# Side-chain replacements in an antibody directed at a MoaD/ThiS family protein

The target is a bacterial member of the MoaD/ThiS family, a group of small sulfur-carrier proteins. The site spans several strands and their adjoining loops, with exposed hydrophobic side chains among basic ones.

Target sequence: MRVTTKLFAVLRQGRSDIDALDLPEGATVGDIVTKLGIPGNEVTLIFVNGRRADRATRLADGDSVALFPPVGGG

Starting antibody Fv: VH: QVQLQQSGAELVRPGTSVKVSCKASGYSFTYDFAQWIKQRPGQGLEWIGVIIPIADDTDYNANFKGKATLTADKSSSIVYMQLSSLTSDDSAVYFCARLDLEDDRLIDYWGQGTTLTVSS VL: DVVMTQTPLSLPVSLGDQASISCSSSQSNLLLGSNAKRHWYLQKPGQSPKLLIYKVSNRFSGVPDRFSGSGSGTYFTLKISRVEAEDLGVYFCSQQFFDIFTFGGGTKLEIK

Modelled complex:
Amino acid sequence: MRVTTKLFAVLRQGRSDIDALDLPEGATVGDIVTKLGIPGNEVTLIFVNGRRADRATRLADGDSVALFPPVGGG
Amino acid sequence: QVQLQQSGAELVRPGTSVKVSCKASGYSFTYDFAQWIKQRPGQGLEWIGVIIPIADDTDYNANFKGKATLTADKSSSIVYMQLSSLTSDDSAVYFCARLDLEDDRLIDYWGQGTTLTVSS
Amino acid sequence: DVVMTQTPLSLPVSLGDQASISCSSSQSNLLLGSNAKRHWYLQKPGQSPKLLIYKVSNRFSGVPDRFSGSGSGTYFTLKISRVEAEDLGVYFCSQQFFDIFTFGGGTKLEIK
């Protein structure tokens, strides 16, 4: 399955802002975080298709995933 | 209840800069996204960019990089757009619009618009 | 790089007519295009734009049911079943991808 991700603020450093990722069926947001090499404690806010989510959230083909760093962090 | 109040009309000379403000009142967004949109007389809408104050993050339409700079005062719920190196092409009405990212529906909150006239 | 093309640019009507406005987006990437949200706005003279239809077919709060949206992929349409005087103004289609917006050039709905 294919999903689109957007990284906000400091998460973009050393990475693409927007990326299309191929993932196995049944993949979660946590699998994106791992695939992109982002330490788990650096992602605190997650949206899937504009709705609040967490790292355990299962993804479907065509999903849009927004990842933010901790609130107030630069 | 929700009100977005923009600063007043501006008449400025070419080559100068101007700063427009947008203050939100009557609501509390969970995750505030402040958009800026340009409309030249009798023409369509152009997206300028967005500022996300809580994430200290901005993104710009490529056509406005170097022209527009977005900043925010998080404590007062005011966002600003500065336009630099003004020319007559910058004469337009500028709208702010503010959204809450947590709700996947668009919330239609637009300011009243700020008219900028760059007089040669 | 997305261009939104609205048709027609001007739509003269008599009150009570049906009206139809179309919009298409240029896509350089079909996967990114399928992730985009597509909306309709109305700007009445001297006013700020107001949301009418979001995500192709959903009417925003307070929008009369004579407005409807439909479409799939990069092509989508706004219809007004019976035009009233309060419906006159400029209609804009838009595409939203995350926090990035693109607007069409507008369609002026006006009296013949």

Numbering runs sequentially along each chain and follows no antibody scheme. All structures and effects on binding described here come from computation rather than experiment.

In the starting model, the heavy chain covers target F8, F47 and F68, while the light chain lies across the strands bearing target T4 and S64. Antibody aspartates pair with target K6, R12 and R51. Each round alters the template, meaning the best design so far.

## 1. Heavy-chain L101->F and light-chain F97->W

Together, heavy-chain L101->F and light-chain F97->W are predicted to weaken binding. In the template, the leucine rests against target F47 and F68, and the phenylalanine against target T4 and I18. Both replacements add bulk and may crowd these surfaces, but the variant has no reliable pose in which to check this.

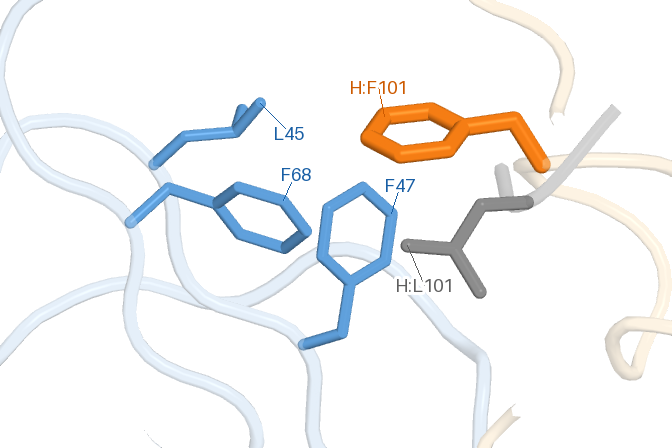
Heavy-chain L101->F beside target L45, F47 and F68, with the old side chain gray, the new one orange and target residues blue. Each close-up shows one of several predicted models, with close polar atoms joined by dashes; the discussion ignores those that don't recur across predictions.

## 2. Light-chain F98->I and D99->N

With light-chain F98->I and D99->N, the design ranks far lower. The original ring lies across target T4, T5, K6, S64, V65 and A66, while the aspartate forms a salt bridge with target K6 and touches F8. The new arrangement is uncertain, and losing either the flat ring or the charge could be responsible.

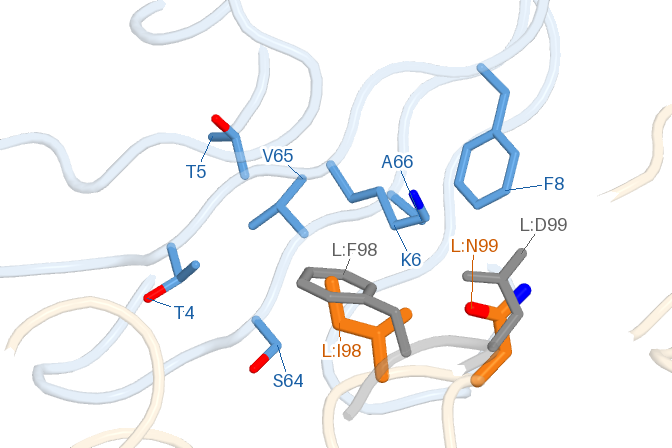
Light-chain F98->I and D99->N near target T4, K6, F8 and A66.

## 3. Heavy-chain D104->W and light-chain F98->L

Combining heavy-chain D104->W with light-chain F98->L is predicted to weaken binding greatly. Tryptophan cannot keep the aspartate's salt bridge to target R51, and the ring over the target strands is again removed. The complex cannot be modelled with confidence, and this round does not separate the two effects.

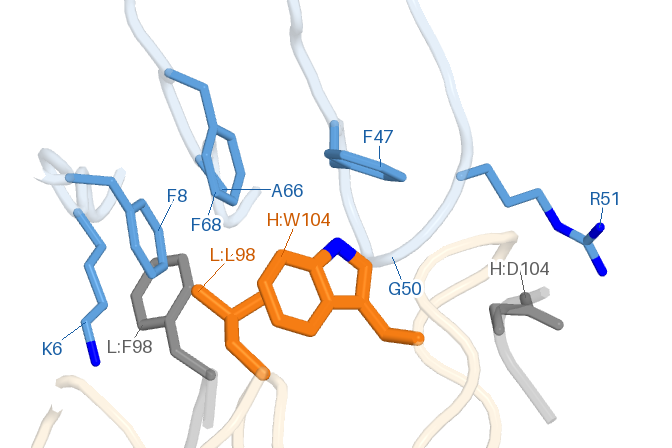
Light-chain F98->L and heavy-chain D104->W with target K6, F47, R51 and A66.

## 4. Light-chain L31->Y and F97->Y

The variant carrying light-chain L31->Y and F97->Y ranks lower. The leucine has no stable target contact to lose, whereas the phenylalanine sits against target T4 and I18. Each tyrosine only grazes T4, and heavy-chain Y31 loses contact with target L45, so poorer packing is a plausible cause.

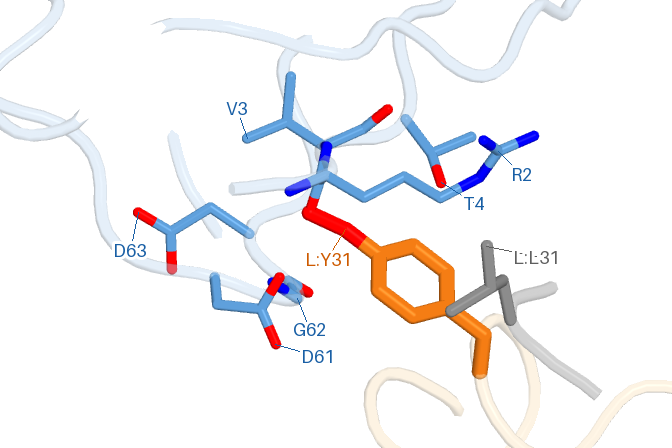
Light-chain L31->Y near target R2, T4 and G62.

## 5. Heavy-chain D103->G

Heavy-chain D103->G is predicted to weaken binding. Both residues merely brush target G50. Elsewhere, heavy-chain F33 gains contact with target F8, but heavy-chain Y31 and A55 part from target L45 and F68, respectively. The cost may be indirect, with glycine loosening the CDR-H3 loop.

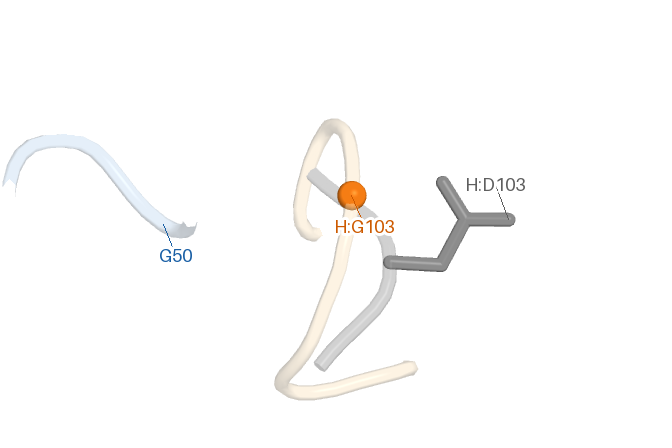
Heavy-chain D103->G beside target G50.

## 6. Heavy-chain A55->N

On its own, heavy-chain A55->N ranks far lower, and the starting design remains the template. The alanine's methyl group meets the ring of target F68. A polar amide may be poorly suited to this hydrophobic surface, although no dependable pose is available to support that reading.

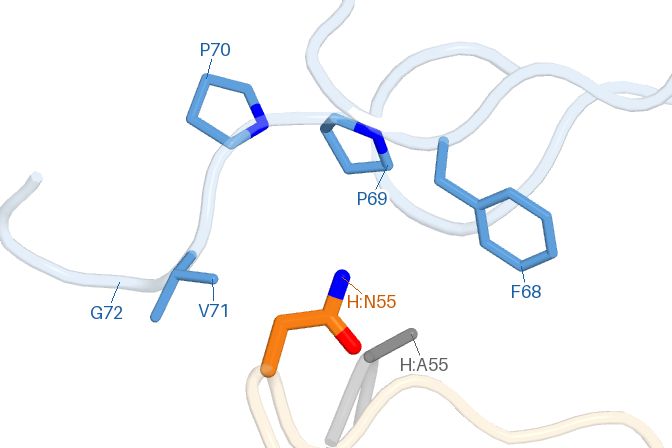
Heavy-chain A55->N alongside target F68, P69, P70 and V71.

## 7. Heavy-chain A55->Y and L101->T

The pair of heavy-chain A55->Y and L101->T is predicted to strengthen binding, and both enter the template. Where alanine reaches only target F68, tyrosine lies against A9, F68, P69 and V71 and hydrogen-bonds to the P69 backbone. Threonine keeps the leucine's contact with target F47 but gives up F68.

Other contacts shift too. Heavy-chain F33 and R105 now meet target F8 and F47, respectively, and light-chain K37 hydrogen-bonds to the backbone of target N49, while light-chain N35 loses its bond to target S64. The tyrosine, whose ring covers nonpolar surface while its hydroxyl can reach a backbone partner, offers an attractive explanation, but neither replacement is tested alone.

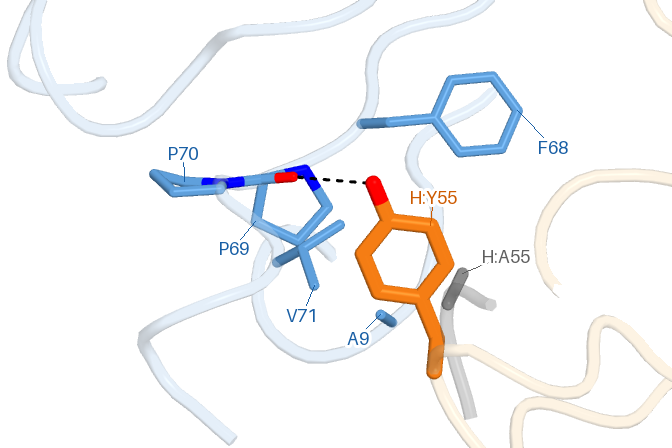
Heavy-chain A55->Y among target A9, F68, P69, P70 and V71.

## 8. Light-chain N35->Q

Light-chain N35->Q leaves the ranking about the same and is not retained. In the new template, the asparagine only skims target G62 and S64, and glutamine skims G62 alone. Lengthening the amide side chain appears to find no useful partner.

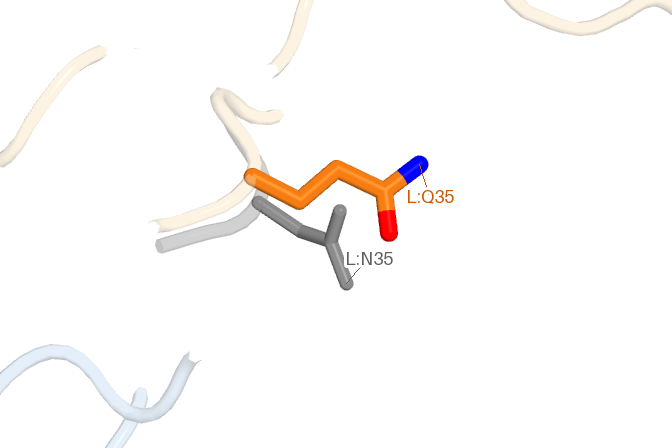
Light-chain N35->Q, with no target residue near enough to be drawn.

## 9. Heavy-chain D103->S

Predicted binding is essentially unchanged by heavy-chain D103->S, so the template keeps its aspartate. Either residue makes only glancing contact with target G50 and R51. The charge seems dispensable, which fits the idea that glycine's cost in round 5 comes from flexibility, though the templates differ.

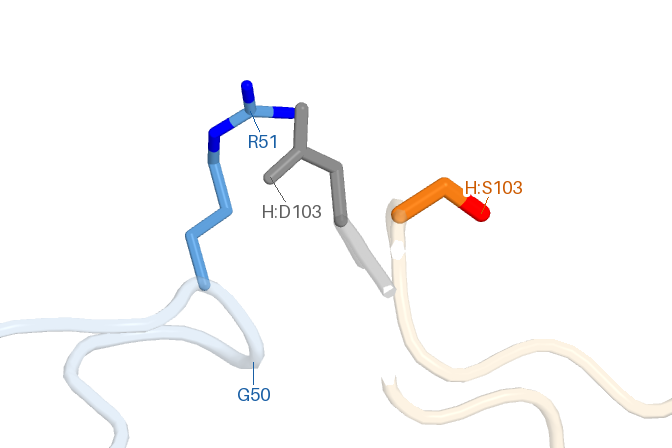
Heavy-chain D103->S next to target G50 and R51.

## 10. Heavy-chain Y55->D and light-chain L32->P

Heavy-chain Y55->D with light-chain L32->P ranks far lower. The tyrosine's packing and hydrogen bond give way to a faint contact with target A9. Proline loses the leucine's backbone hydrogen bond to target T4 and scarcely reaches R2. Heavy-chain T101 also leaves target F47, although light-chain L31 gains contact with target D19. A short, charged side chain probably suits the surface around target F68 poorly, but the proline may share the blame.

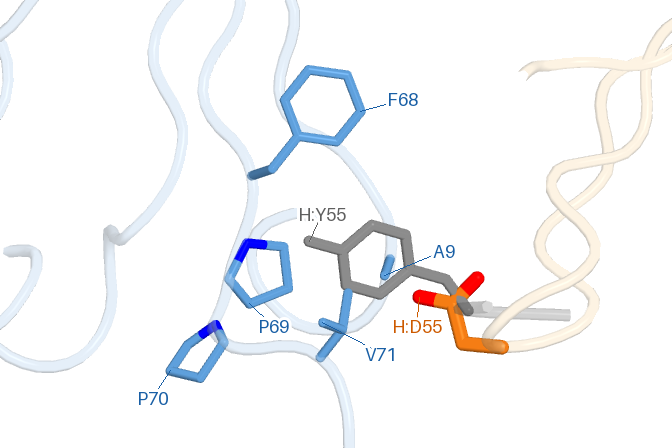
Heavy-chain Y55->D facing target A9, F68, P69 and V71.

## 11. Heavy-chain Y55->K and light-chain F98->Y

Much weaker binding is predicted for heavy-chain Y55->K together with light-chain F98->Y. Lysine puts a flexible, charged chain in place of the ring beside target F68 and P69. The new tyrosine adds a hydroxyl that may not fit against the target strands. Without a trustworthy pose, both explanations remain tentative.

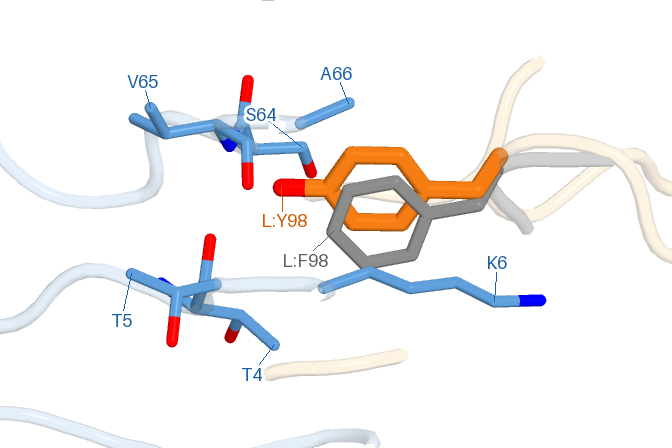
Light-chain F98->Y, superimposed on the template's pose, with target T4 to K6 and S64 to A66.

## 12. Light-chain S34->G

After light-chain S34->G, the design ranks about level with the template, which stays as it is. Neither residue holds a steady contact with the target, so this CDR-L1 side chain probably contributes little.

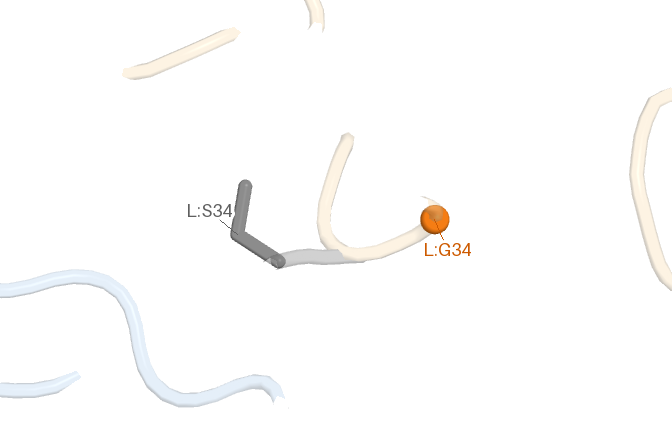
Light-chain S34->G, with the template overlaid on the new pose and no target residue close enough to show.

## 13. Light-chain F98->L

Made alone, light-chain F98->L is predicted to weaken binding sharply, and the antibody can no longer be placed reliably. Leucine is hydrophobic but lacks the broad, flat face that spans target T4 to K6 and S64 to A66, suggesting that shape matters here. This replacement could also be enough to explain round 3.

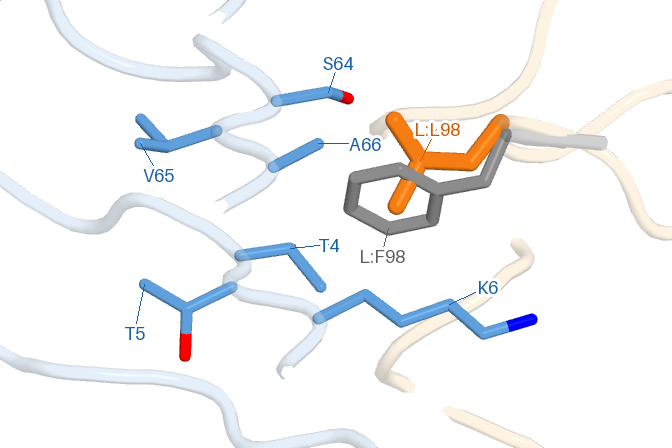
Light-chain F98->L over target T4 to K6 and S64 to A66.

## 14. Light-chain N35->R and F98->E

The design with light-chain N35->R and F98->E ranks far lower. The asparagine has only marginal contact with target G62 and S64, whereas the phenylalanine is extensively packed. Glutamate could in principle pair with target K6, but no credible pose emerges. Loss of the ring is the likely cause given round 13, although arginine's share is unknown.

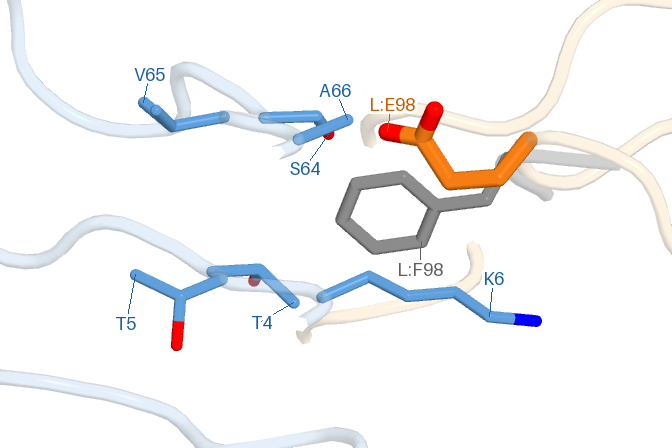
Light-chain F98->E with target T4, K6, S64 and A66.

## 15. Heavy-chain I54->M and light-chain F98->V

Heavy-chain I54->M and light-chain F98->V are jointly predicted to weaken binding greatly. Methionine preserves the isoleucine's contact with target V71, but valine loses the phenylalanine's contacts and meets target F8 instead. Light-chain F97 picks up target K6, and heavy-chain Y31 loses target V71. Valine seems too small to span the strands, though its effect is not isolated.

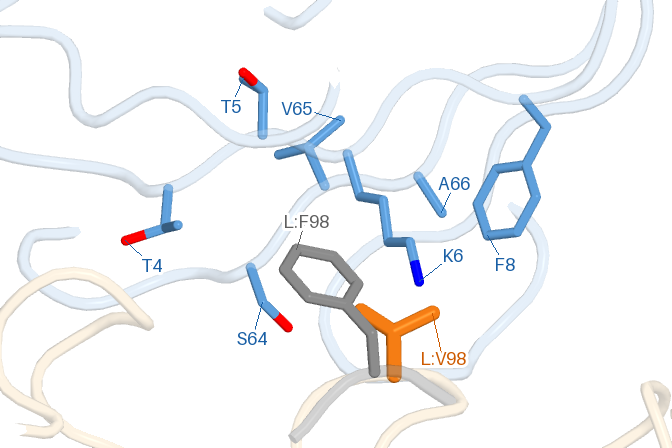
Light-chain F98->V near target T4, K6, F8, S64 and A66.

## 16. Heavy-chain R105->M

Heavy-chain R105->M ranks higher and is carried forward. Both side chains lie against target F47 and G50, and heavy-chain F33 loses its contact with target F8, so the contacts do not explain the gain. Possibly a neutral, nonpolar chain is better suited to an aromatic patch near the positive charges of target R51 and R52.

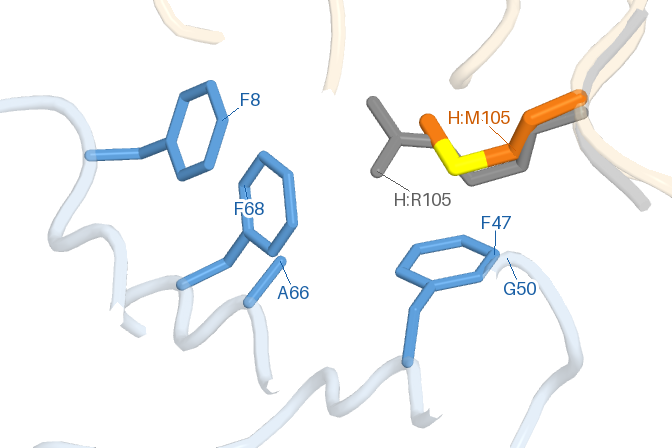
Heavy-chain R105->M with target F47, G50 and F68.

## The resulting design and the target's preferences

The best design carries heavy-chain A55->Y, L101->T and R105->M. It ranks far higher than the start, and its interface is predicted with confidence.

Final sequence: VH: QVQLQQSGAELVRPGTSVKVSCKASGYSFTYDFAQWIKQRPGQGLEWIGVIIPIYDDTDYNANFKGKATLTADKSSSIVYMQLSSLTSDDSAVYFCARLDTEDDMLIDYWGQGTTLTVSS VL: DVVMTQTPLSLPVSLGDQASISCSSSQSNLLLGSNAKRHWYLQKPGQSPKLLIYKVSNRFSGVPDRFSGSGSGTYFTLKISRVEAEDLGVYFCSQQFFDIFTFGGGTKLEIK

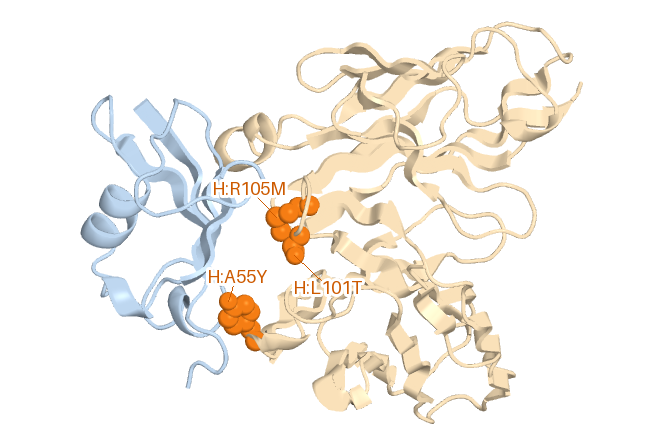
The final complex, with the target pale blue, the antibody pale orange and side chains that differ from the start as orange spheres.

The predictions favor phenylalanine at light-chain 98, across the target strands, and tyrosine at heavy-chain 55, against target F68, P69 and V71. Beside target F47 they favor methionine at heavy-chain 105 and, in combination with that tyrosine, threonine at heavy-chain 101. Hydrophobic heavy-chain F33, I52 and I54 and light-chain F97 extend the packing. Heavy-chain D57 pairs with target R12, and heavy-chain D59 and light-chain D99 with target K6, although none of these supporting residues is tested alone.

The predictions disfavor every design that replaces light-chain F98, even with tyrosine, and those with an amide or charged side chain at heavy-chain 55. Designs with larger rings at light-chain 97, tested only alongside other replacements, or with glycine at heavy-chain 103 also rank lower, whereas mild changes at light-chain 34 and 35 make little difference.